The target is a carboxypeptidase regulatory-like domain-containing protein from a Methylobacteriaceae bacterium: MSNLNAGKIALAVAAAATMFASLNAPAKAQNLPLVGVWTESVHDAQGKPFAVIVDEFRADGMIHVRMMVTNGITDYVGRYEVASASTITVRFDDYGPKQNCVAVCLPIPPVVPMGVVQTMNVQFPNDYTMVINGEEFHRQM

The starting binder is a nanobody (VHH): QVQLVESGGALVQPGGSLRLSCAASGFTGPIYLARWYRQAPGKEREWVAGMLFDDDSTSYEDSVKGRFTISRDDARNTVYLQMNSLKPEDTAVYYCNVFQWRTYWGQGTQVTVSS

A model of the two together, with the target as the first chain:
């Protein structure tokens, strides 16, 4: 950064802030087509439907996972970041429902690790298919 | 961190028996199902056996029915594959696979059946 007069000092401060932001920004793969809604149908060994997993990635960095298993639906919300061309990180911060109340209230523990940063490998064979841990998700938007 | 570690693979003679183990660690909630797969040299990975944890119901690929048994031990957090009446065509790397909210795979254990 060169020394500047008052007007150039203001411009240089803005330019330095821009360069500082660029130097401190993590490298992101700009072409990961994550944003949208993705669905995986999980089948048991006999080919019978067992679960549906819906992943929503929002442009603002929010992630929402809905698990529909047998007789229950559970929702998990958190944040994601693109870490490289083939990896993302996620951290789930809340989920529901947390209890089932019929005669008494029994807790429903989460199956997704809460508050823990996780790294996932992601691949996009095409614009409509995402692969996580060797399992295919299909775009719904 | 979630981990699946298979063990128990060995060299055995035809007609012999082995028990494979899949030790699970780092899971913070229930596992919904476990599966065993195998991959022979030059072949694609194929499903062998599966178990639903809700009711312990099991299913098997036709070529292993009556010979192989999937089971679990909740106290040890371990899934087993008991393999009896082994044949040379059972030679493969055997992989453990579980589904919770994502699918997880082990590293595999080698089973070799030869005379």
């Amino acid at each position: 950064m060169s020394n500047l007069n008052a007007g150039k000092i203001a411009l240089a401060v803005a330019a330095a802030a821009t360069m500082f932001a660029s130097l401190n920004a993590p490298a992101k793969a700009q072409n990961l087509p994550l944003v949208g809604v993705w669905t995986e149908s999980v089948h048991d060994a006999q080919g019978k439907p067992f679960a549906v997993i819906v992943d929503e990635f929002r442009a603002d960095g929010m992630i929402h996972v809905r698990m529909m298993v047998t007789n229950g639906i559970t929702d998990y919300v958190g944040r994601y970041e693109v870490a490289s061309a083939s990896t993302i990180t996620v951290r789930f911060d809340d989920y529901g429902p947390k209890q089932n109340c019929v005669a008494v209230c029994l807790p429903i523990p989460p199956v997704v690790p809460m508050g823990v940063v996780q790294t996932m490998n992601v691949q996009f064979p095409n614009d409509y298919t995402m692969v996580i841990n060797g399992e295919e998700f299909h775009r719904q938007m | 961190q979630v981990q699946l570690v298979e063990s128990g693979g060995a060299l055995v003679q035809p007609g012999g028996s082995l028990r494979l183990s899949c030790a699970a660690s780092g899971f913070t909630g229930p596992i919904y199902l476990a599966r065993w797969y195998r991959q022979a040299p030059g072949k694609e990975r194929e499903w062998v056996a599966g178990m639903l944890f809700d009711d312990d119901s099991t299913s098997y690929e036709d070529s292993v029915k009556g010979r192989f048994t999937i089971s679990r031990d909740d106290a040890r957090n371990t899934v087993y594959l008991q393999m009896n009446s082994l044949k040379p065509e059972d030679t493969a790397v055997y992989y453990c696979n579980v589904f919770q909210w994502r699918t997880y795979w082990g590293q595999g254990t080698q089973v070799t059946v030869s005379s």

The site spans several target strands and nearby loops. It has a hydrophobic surface that includes Val42, Phe50, Ile53, Met67, Phe92, Val111 and Val112, along with polar residues such as Asp44, Gln46, Asp55, Asn133 and Glu135. The nanobody approaches it mainly through its three binding loops, CDR1, CDR2 and CDR3. Numbering runs sequentially along each chain and follows no antibody scheme.

All structures and effects described here are computed predictions, and none has been tested experimentally. Each design makes substitutions in the running best, initially the starting binder, and is compared with it.

Q: What effect does Gln100Tyr have on the binder's predicted affinity?

A: Predicted affinity falls sharply. Gln100, in CDR3, rests against the target's Val111, and with tyrosine there the binder has no reliably modelled position. An aromatic ring might seem a good partner for valine, but it may be harder to accommodate than flexible glutamine. The starting binder remains the running best.

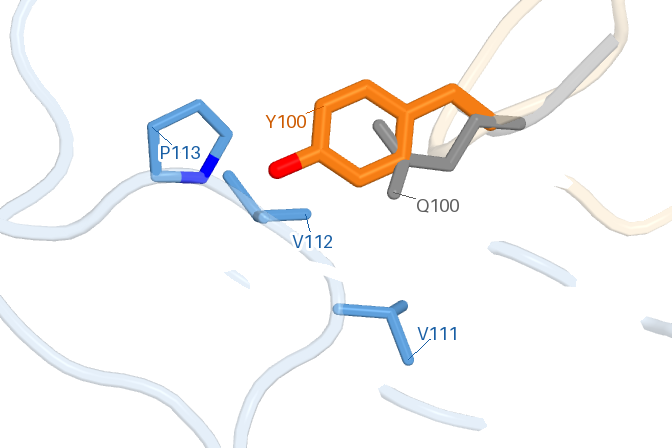
Gln100Tyr near the target's Val111, Val112 and Pro113, with the old side chain in gray, the new one in orange and target residues in blue. Only one of the repeated predictions is pictured each time, with dashes for its possible hydrogen bonds; a bond that most other predictions lack is treated as absent in the text.

Q: After Leu52His, how well is the binder expected to bind?

A: Probably better than before. Leu52, in CDR2, lies against the target's Phe50. Histidine keeps that contact and also reaches the target's Asp44, touching it and forming a hydrogen bond. The likely advantage is that histidine can serve both an aromatic and an acidic neighbour, whereas leucine's side chain cannot hydrogen-bond. This design becomes the running best.

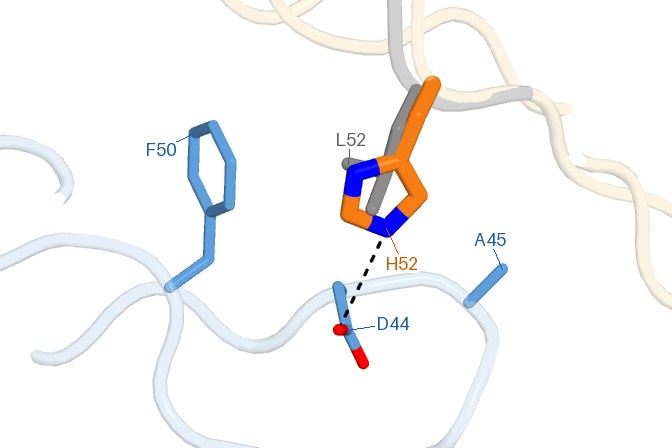
Leu52His beside the target's Asp44, Ala45 and Phe50.

Q: Would one anticipate any change in binding from Tyr32Phe together with Tyr104Phe?

A: Yes, much weaker binding is predicted. Each substitution removes a hydroxyl. In CDR1, Tyr32 contacts the target's Phe50, Val69 and Val111, and phenylalanine loses Val69. In CDR3, either residue at position 104 only grazes the target's Asn133. So small a contact change does not readily explain the drop, and neither substitution can be singled out. Both are discarded.

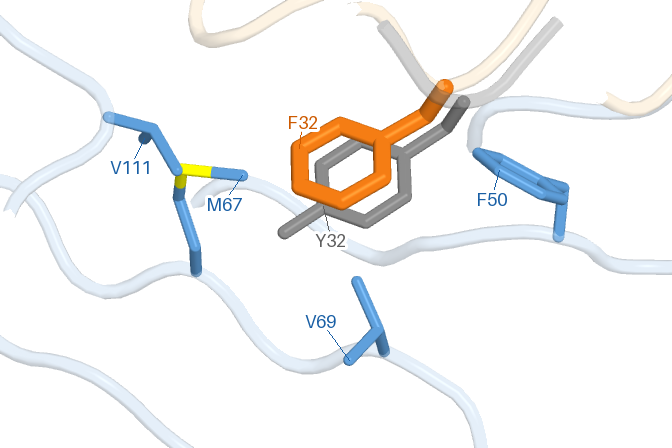
Tyr32Phe with the target's Phe50, Met67, Val69 and Val111.

Q: Does Thr103Gln leave the predicted affinity intact?

A: No, predicted affinity drops steeply. Thr103, in CDR3, hydrogen-bonds through its backbone to the target's Asn133 and sits against Glu135. The glutamine variant yields no dependable model of the complex. Short, branched threonine favours an extended backbone, so it may support that hydrogen bond in a way the longer glutamine does not. Thr103 stays.

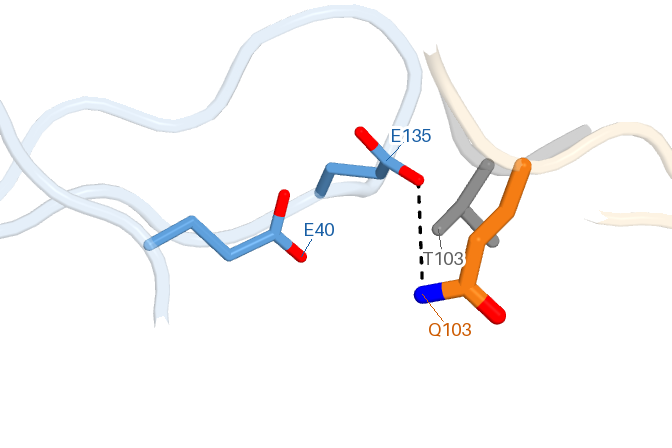
Thr103Gln near the target's Glu40 and Glu135.

Q: How does predicted binding shift, if at all, with Asn97Arg and Arg102Val?

A: It shifts far downward in the prediction. Asn97, at the base of CDR3, only brushes the target's Glu135, while Arg102 forms a salt bridge with the target's Asp55 and lies along Met120 and Ile132. The variant cannot be placed with confidence. Valine cannot form that salt bridge, which is a plausible cause, although the bulky new Arg97 could also contribute. Neither substitution is kept.

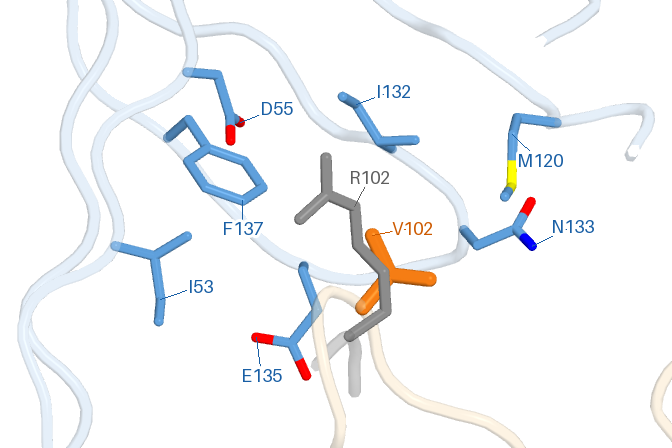
Arg102Val among the target's Asp55, Met120, Ile132 and neighbouring residues.

Q: What is the predicted effect of Leu33Met with Trp101Asn on affinity?

A: Affinity is predicted to decrease greatly. Leu33, in CDR1, touches the target's Asp44 and Phe50. Trp101, in CDR3, settles among the target's Val65, Met67, Phe92 and Val112. No trustworthy binding arrangement emerges for the variant. Small, polar asparagine would leave much of that hydrophobic patch uncovered, making it the natural suspect, but its effect is not separated from the methionine's. The running best is unchanged.

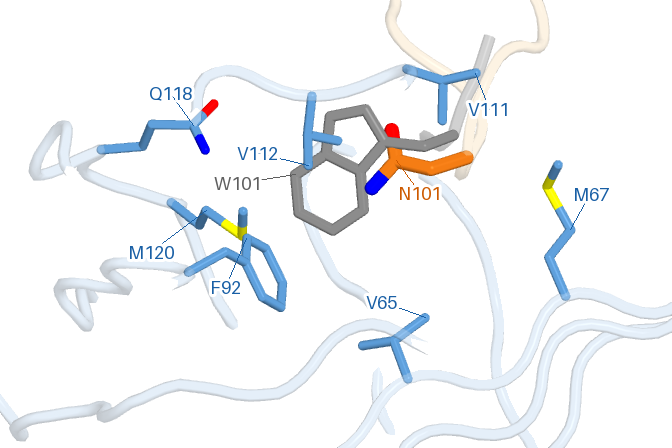
Trp101Asn with the target's Val65, Met67, Phe92, Val111 and Val112.

Q: After Leu33Ile and Phe99Leu, how well is the binder expected to bind?

A: Probably far less well than before. Leu33 meets the target's Asp44 and Phe50, and Phe99, in CDR3, spreads across the target's Val42, Phe50, Ala51 and Ile53. The variant's position on the target is uncertain. Both substitutions preserve hydrophobic character but alter shape, suggesting that greasiness alone is insufficient at one or both positions. Neither is carried forward.

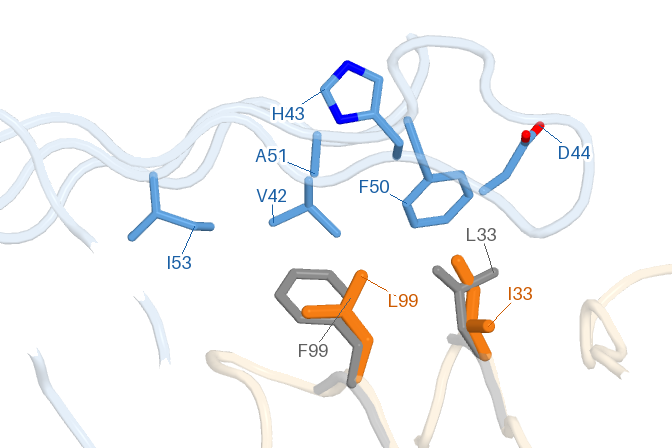
Phe99Leu and Leu33Ile near the target's Val42, Asp44, Phe50 and Ile53, with the variant laid onto the earlier design's pose.

Q: Would one anticipate the Pro30Asn variant to bind differently from the running best?

A: Yes, better binding is expected. Pro30, in CDR1, rests on the target's Val111, which asparagine hardly reaches. The binder's Arg102 also loses contact with the target's Met120. These contacts do not explain the gain, though removing proline's backbone constraint may let the loop sit more comfortably. This design, carrying Asn30 and His52, becomes the running best.

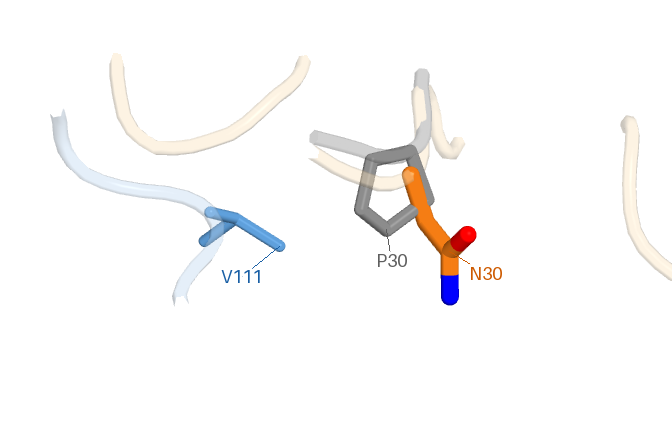
Pro30Asn beside the target's Val111.

Q: With Asn30 now in place, does Gln100Tyr leave the predicted affinity intact?

A: No, predicted affinity drops heavily. Gln100 still lies against the target's Val111, and the tyrosine variant again lacks a well-defined place on the target. The substitutions adopted in CDR1 and CDR2 do not appear to make the ring any more acceptable. Gln100 is retained.

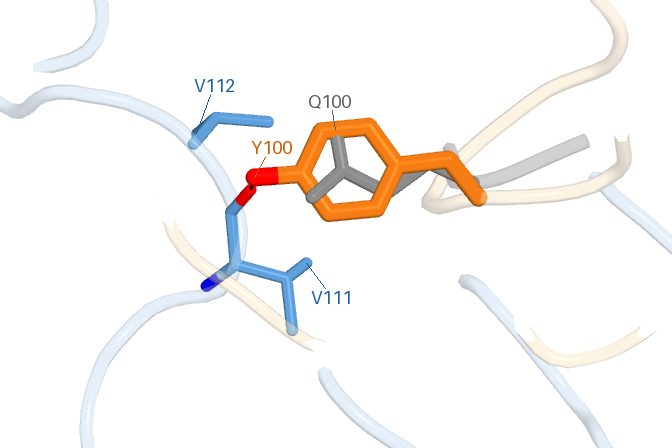
Gln100Tyr beside the target's Val111 and Val112.

Q: Which way, if either, does Thr103Ser shift predicted binding?

A: Predicted binding shifts downward. Serine keeps threonine's backbone hydrogen bond to the target's Asn133 and its contact with Glu135, and adds a hydrogen bond to Glu135. The binder's Arg35 gains a salt bridge to that same glutamate, while its Phe99 loses the target's Ala51. Extra polar contacts thus bring no net benefit. Like glutamine, serine lacks threonine's branching, which may help hold CDR3 in shape. Threonine stays.

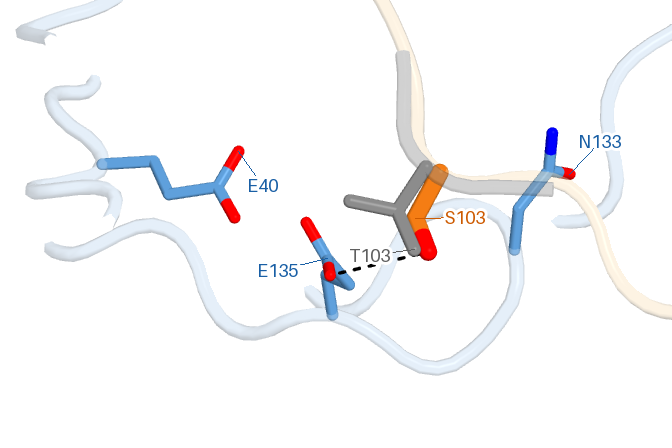
Thr103Ser with the target's Glu40, Asn133 and Glu135.

Q: What does Phe99Leu alone do to the predicted affinity?

A: Predicted affinity decreases greatly. Phe99 covers the target's Val42, Phe50, Ala51 and Ile53, and with leucine no convincing complex is modelled. This substitution is therefore damaging even without Leu33Ile. The broad, flat ring probably fills this surface in a way that a smaller, branched side chain cannot. Phe99 is kept.

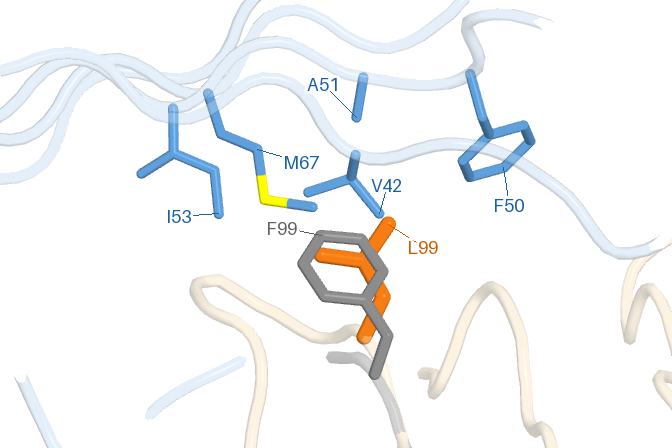
Phe99Leu among the target's Val42, Phe50, Ala51, Ile53 and Met67.

Q: After Asp56Gly, how well is the binder predicted to bind?

A: Probably about as well as before. Position 56 lies in CDR2, and neither aspartate nor glycine makes a lasting contact with the target. Removing the charge and freeing the backbone seem to matter little here. The running best keeps Asp56.

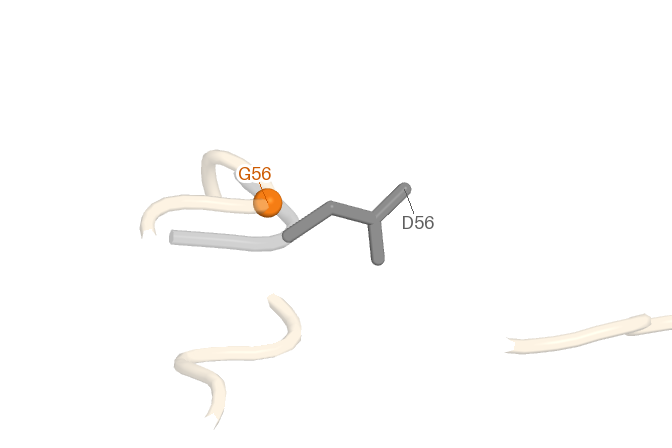
Asp56Gly, with no target residue close enough to be drawn.

Q: Would one anticipate a change in binding when Gln100Tyr and Thr103Ser are combined?

A: Yes, far weaker binding is predicted. Tyr100 keeps glutamine's contact with the target's Val111, hydrogen-bonds to its backbone and reaches Pro113. Ser103 gains a hydrogen bond to the target's Glu135 but loses the backbone bond to Asn133. Elsewhere, the binder's Trp101 trades the target's Val111 for Met120, its Arg102 gains Phe137, and its Leu33 loses Asp44. The new contacts may come at the cost of a shifted CDR3. Each substitution is also unfavourable alone, and neither is adopted.

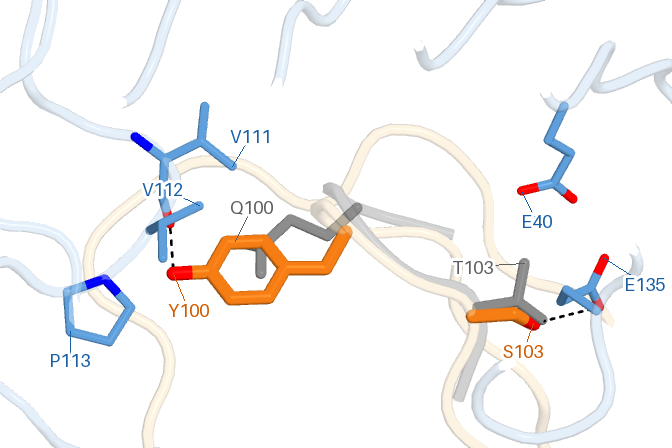
Gln100Tyr and Thr103Ser with the target's Val111, Pro113, Glu135 and neighbouring residues.

Q: Does Ile31Val together with Gln100Tyr leave the predicted affinity intact?

A: No, predicted affinity falls a long way. Ile31, in CDR1, has no persistent target contact, while Gln100 touches the target's Val111. The variant's placement is unreliable, as with Tyr100 alone. The valine provides no rescue, and its own effect is unknown. The running best stands.

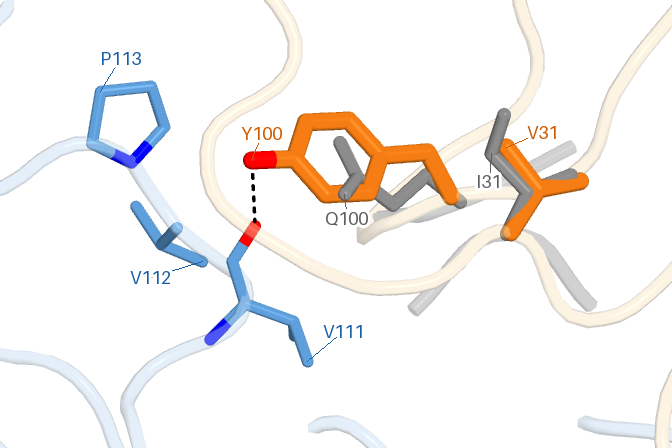
Gln100Tyr and Ile31Val with the target's Val111, Val112 and Pro113.

Q: How, if at all, does predicted binding shift with Tyr32Phe and His52Asn?

A: Predicted binding shifts upward. Phe32 keeps the target's Phe50 but gives up Val69 and Val111. Asn52 loses histidine's Phe50 contact and its hydrogen bond to the target's Asp44, yet still touches Asp44 and now hydrogen-bonds to Gln46 and the backbone of Ala45. The backbone of the binder's Thr58 also bonds to Gln46, and its Ser59 contacts Ala45 as its Trp47 lets go.

The compact amide may let CDR2 fit closely against this target loop, although neither substitution is tried alone. Tyr32Phe is evidently tolerable in this setting, despite the earlier result with Tyr104Phe. Both substitutions enter the running best.

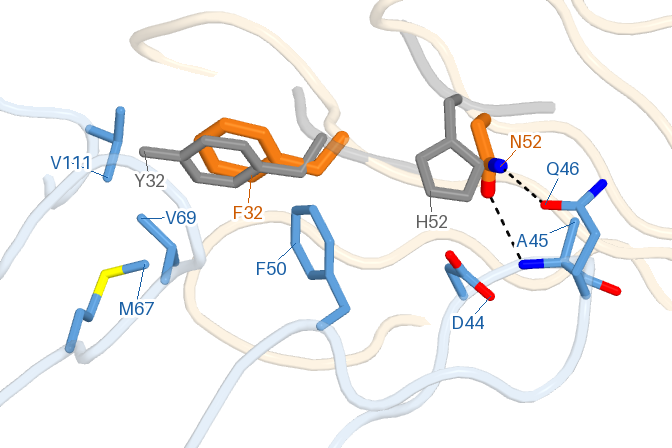
His52Asn and Tyr32Phe with the target's Asp44, Ala45, Gln46, Phe50 and neighbouring residues.

Q: What effect is Phe32Trp predicted to have on affinity?

A: Predicted affinity decreases. Phenylalanine touches the target's Phe50, and tryptophan extends to Met67 and Val69 as well. However, the binder's neighbouring Leu33 loses its own contact with Phe50. The larger ring may gain surface by disturbing the fit next door. Phe32 remains.

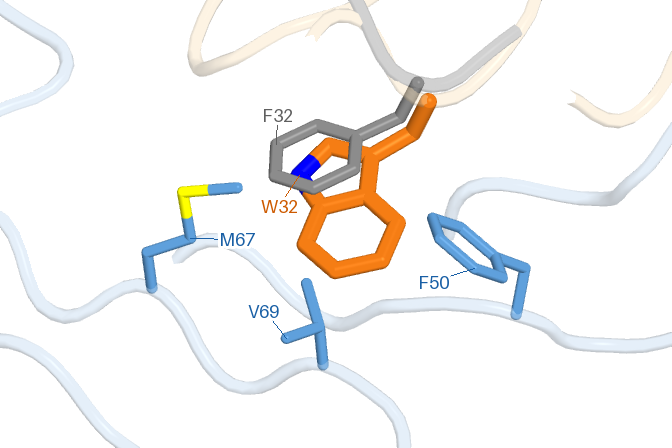
Phe32Trp against the target's Phe50, Met67 and Val69.

Q: After Asn52Asp, how well is the binder expected to bind?

A: Probably much less well than before. Aspartate has almost the same shape as asparagine, but it loses the hydrogen bonds to the target's Ala45 backbone and Gln46, and it puts a negative charge close to Asp44. Repulsion and the loss of a hydrogen-bond donor likely outweigh a new bond from the binder's Ser57 to Gln46. Asn52 stays.

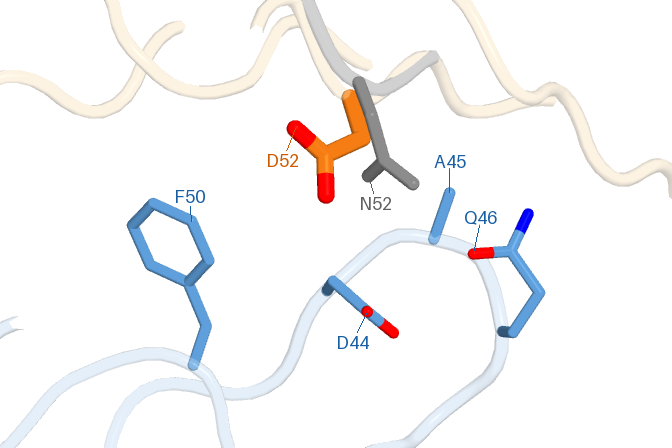
Asn52Asp beside the target's Asp44, Ala45, Gln46 and Phe50.

Q: Would one anticipate the Thr28Trp variant to bind differently from the running best?

A: Yes, weaker binding is expected. Thr28, in CDR1, rests against the target's Pro113. Tryptophan can stack well on proline, but here it makes no consistent target contact, perhaps because the large ring cannot fit where threonine sits. Thr28 is retained.

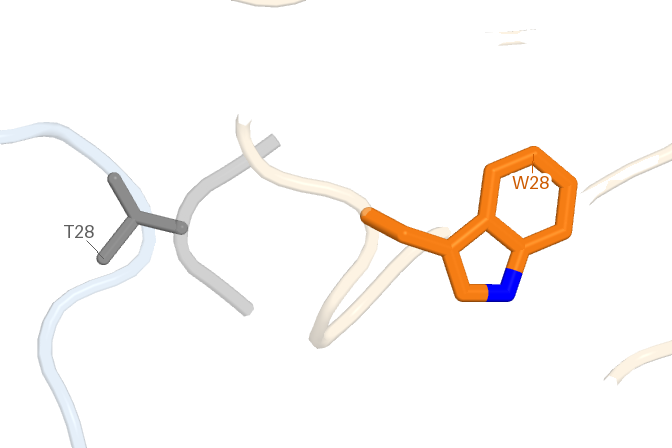
Thr28Trp with the old binder laid onto the new pose and no target residue close enough to be drawn.

The best design overall carries Pro30Asn, Tyr32Phe and Leu52Asn, the last reached by way of histidine. Its interface is modelled with confidence, and it is predicted to bind far better than the starting binder.

Its sequence is: QVQLVESGGALVQPGGSLRLSCAASGFTGNIFLARWYRQAPGKEREWVAGMNFDDDSTSYEDSVKGRFTISRDDARNTVYLQMNSLKPEDTAVYYCNVFQWRTYWGQGTQVTVSS

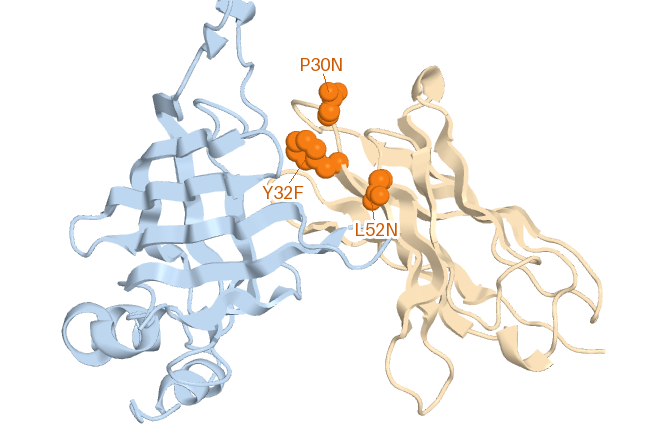
The whole final complex, with the target in pale blue, the binder in pale orange and the side chains that differ from the start as orange spheres.

Against this target, the predictions favour keeping the core of CDR3 as it is. Position 99 wants phenylalanine's ring over the target's Val42, Phe50, Ala51 and Ile53. The binder's Trp101 covers the hydrophobic patch around the target's Met67 and Phe92, and its Arg102 pairs with the target's Asp55. Both look important, though each is replaced only alongside another substitution. Glutamine is preferred to tyrosine at position 100, and threonine to serine or glutamine at position 103, beside the target's Asn133 and Glu135.

In CDR2, the predictions favour a neutral hydrogen-bond donor at position 52, facing the target's Asp44, Ala45 and Gln46, and strongly disfavour aspartate there. In CDR1, they favour a small side chain such as threonine at position 28, asparagine over proline at position 30, and a single aromatic ring at position 32 that shares the target's Phe50 with the binder's Leu33. The modelled results warn against shrinking the hydrophobic anchors, adding bulky rings at positions 28, 32 or 100, and seeking extra contacts at the expense of the existing fit.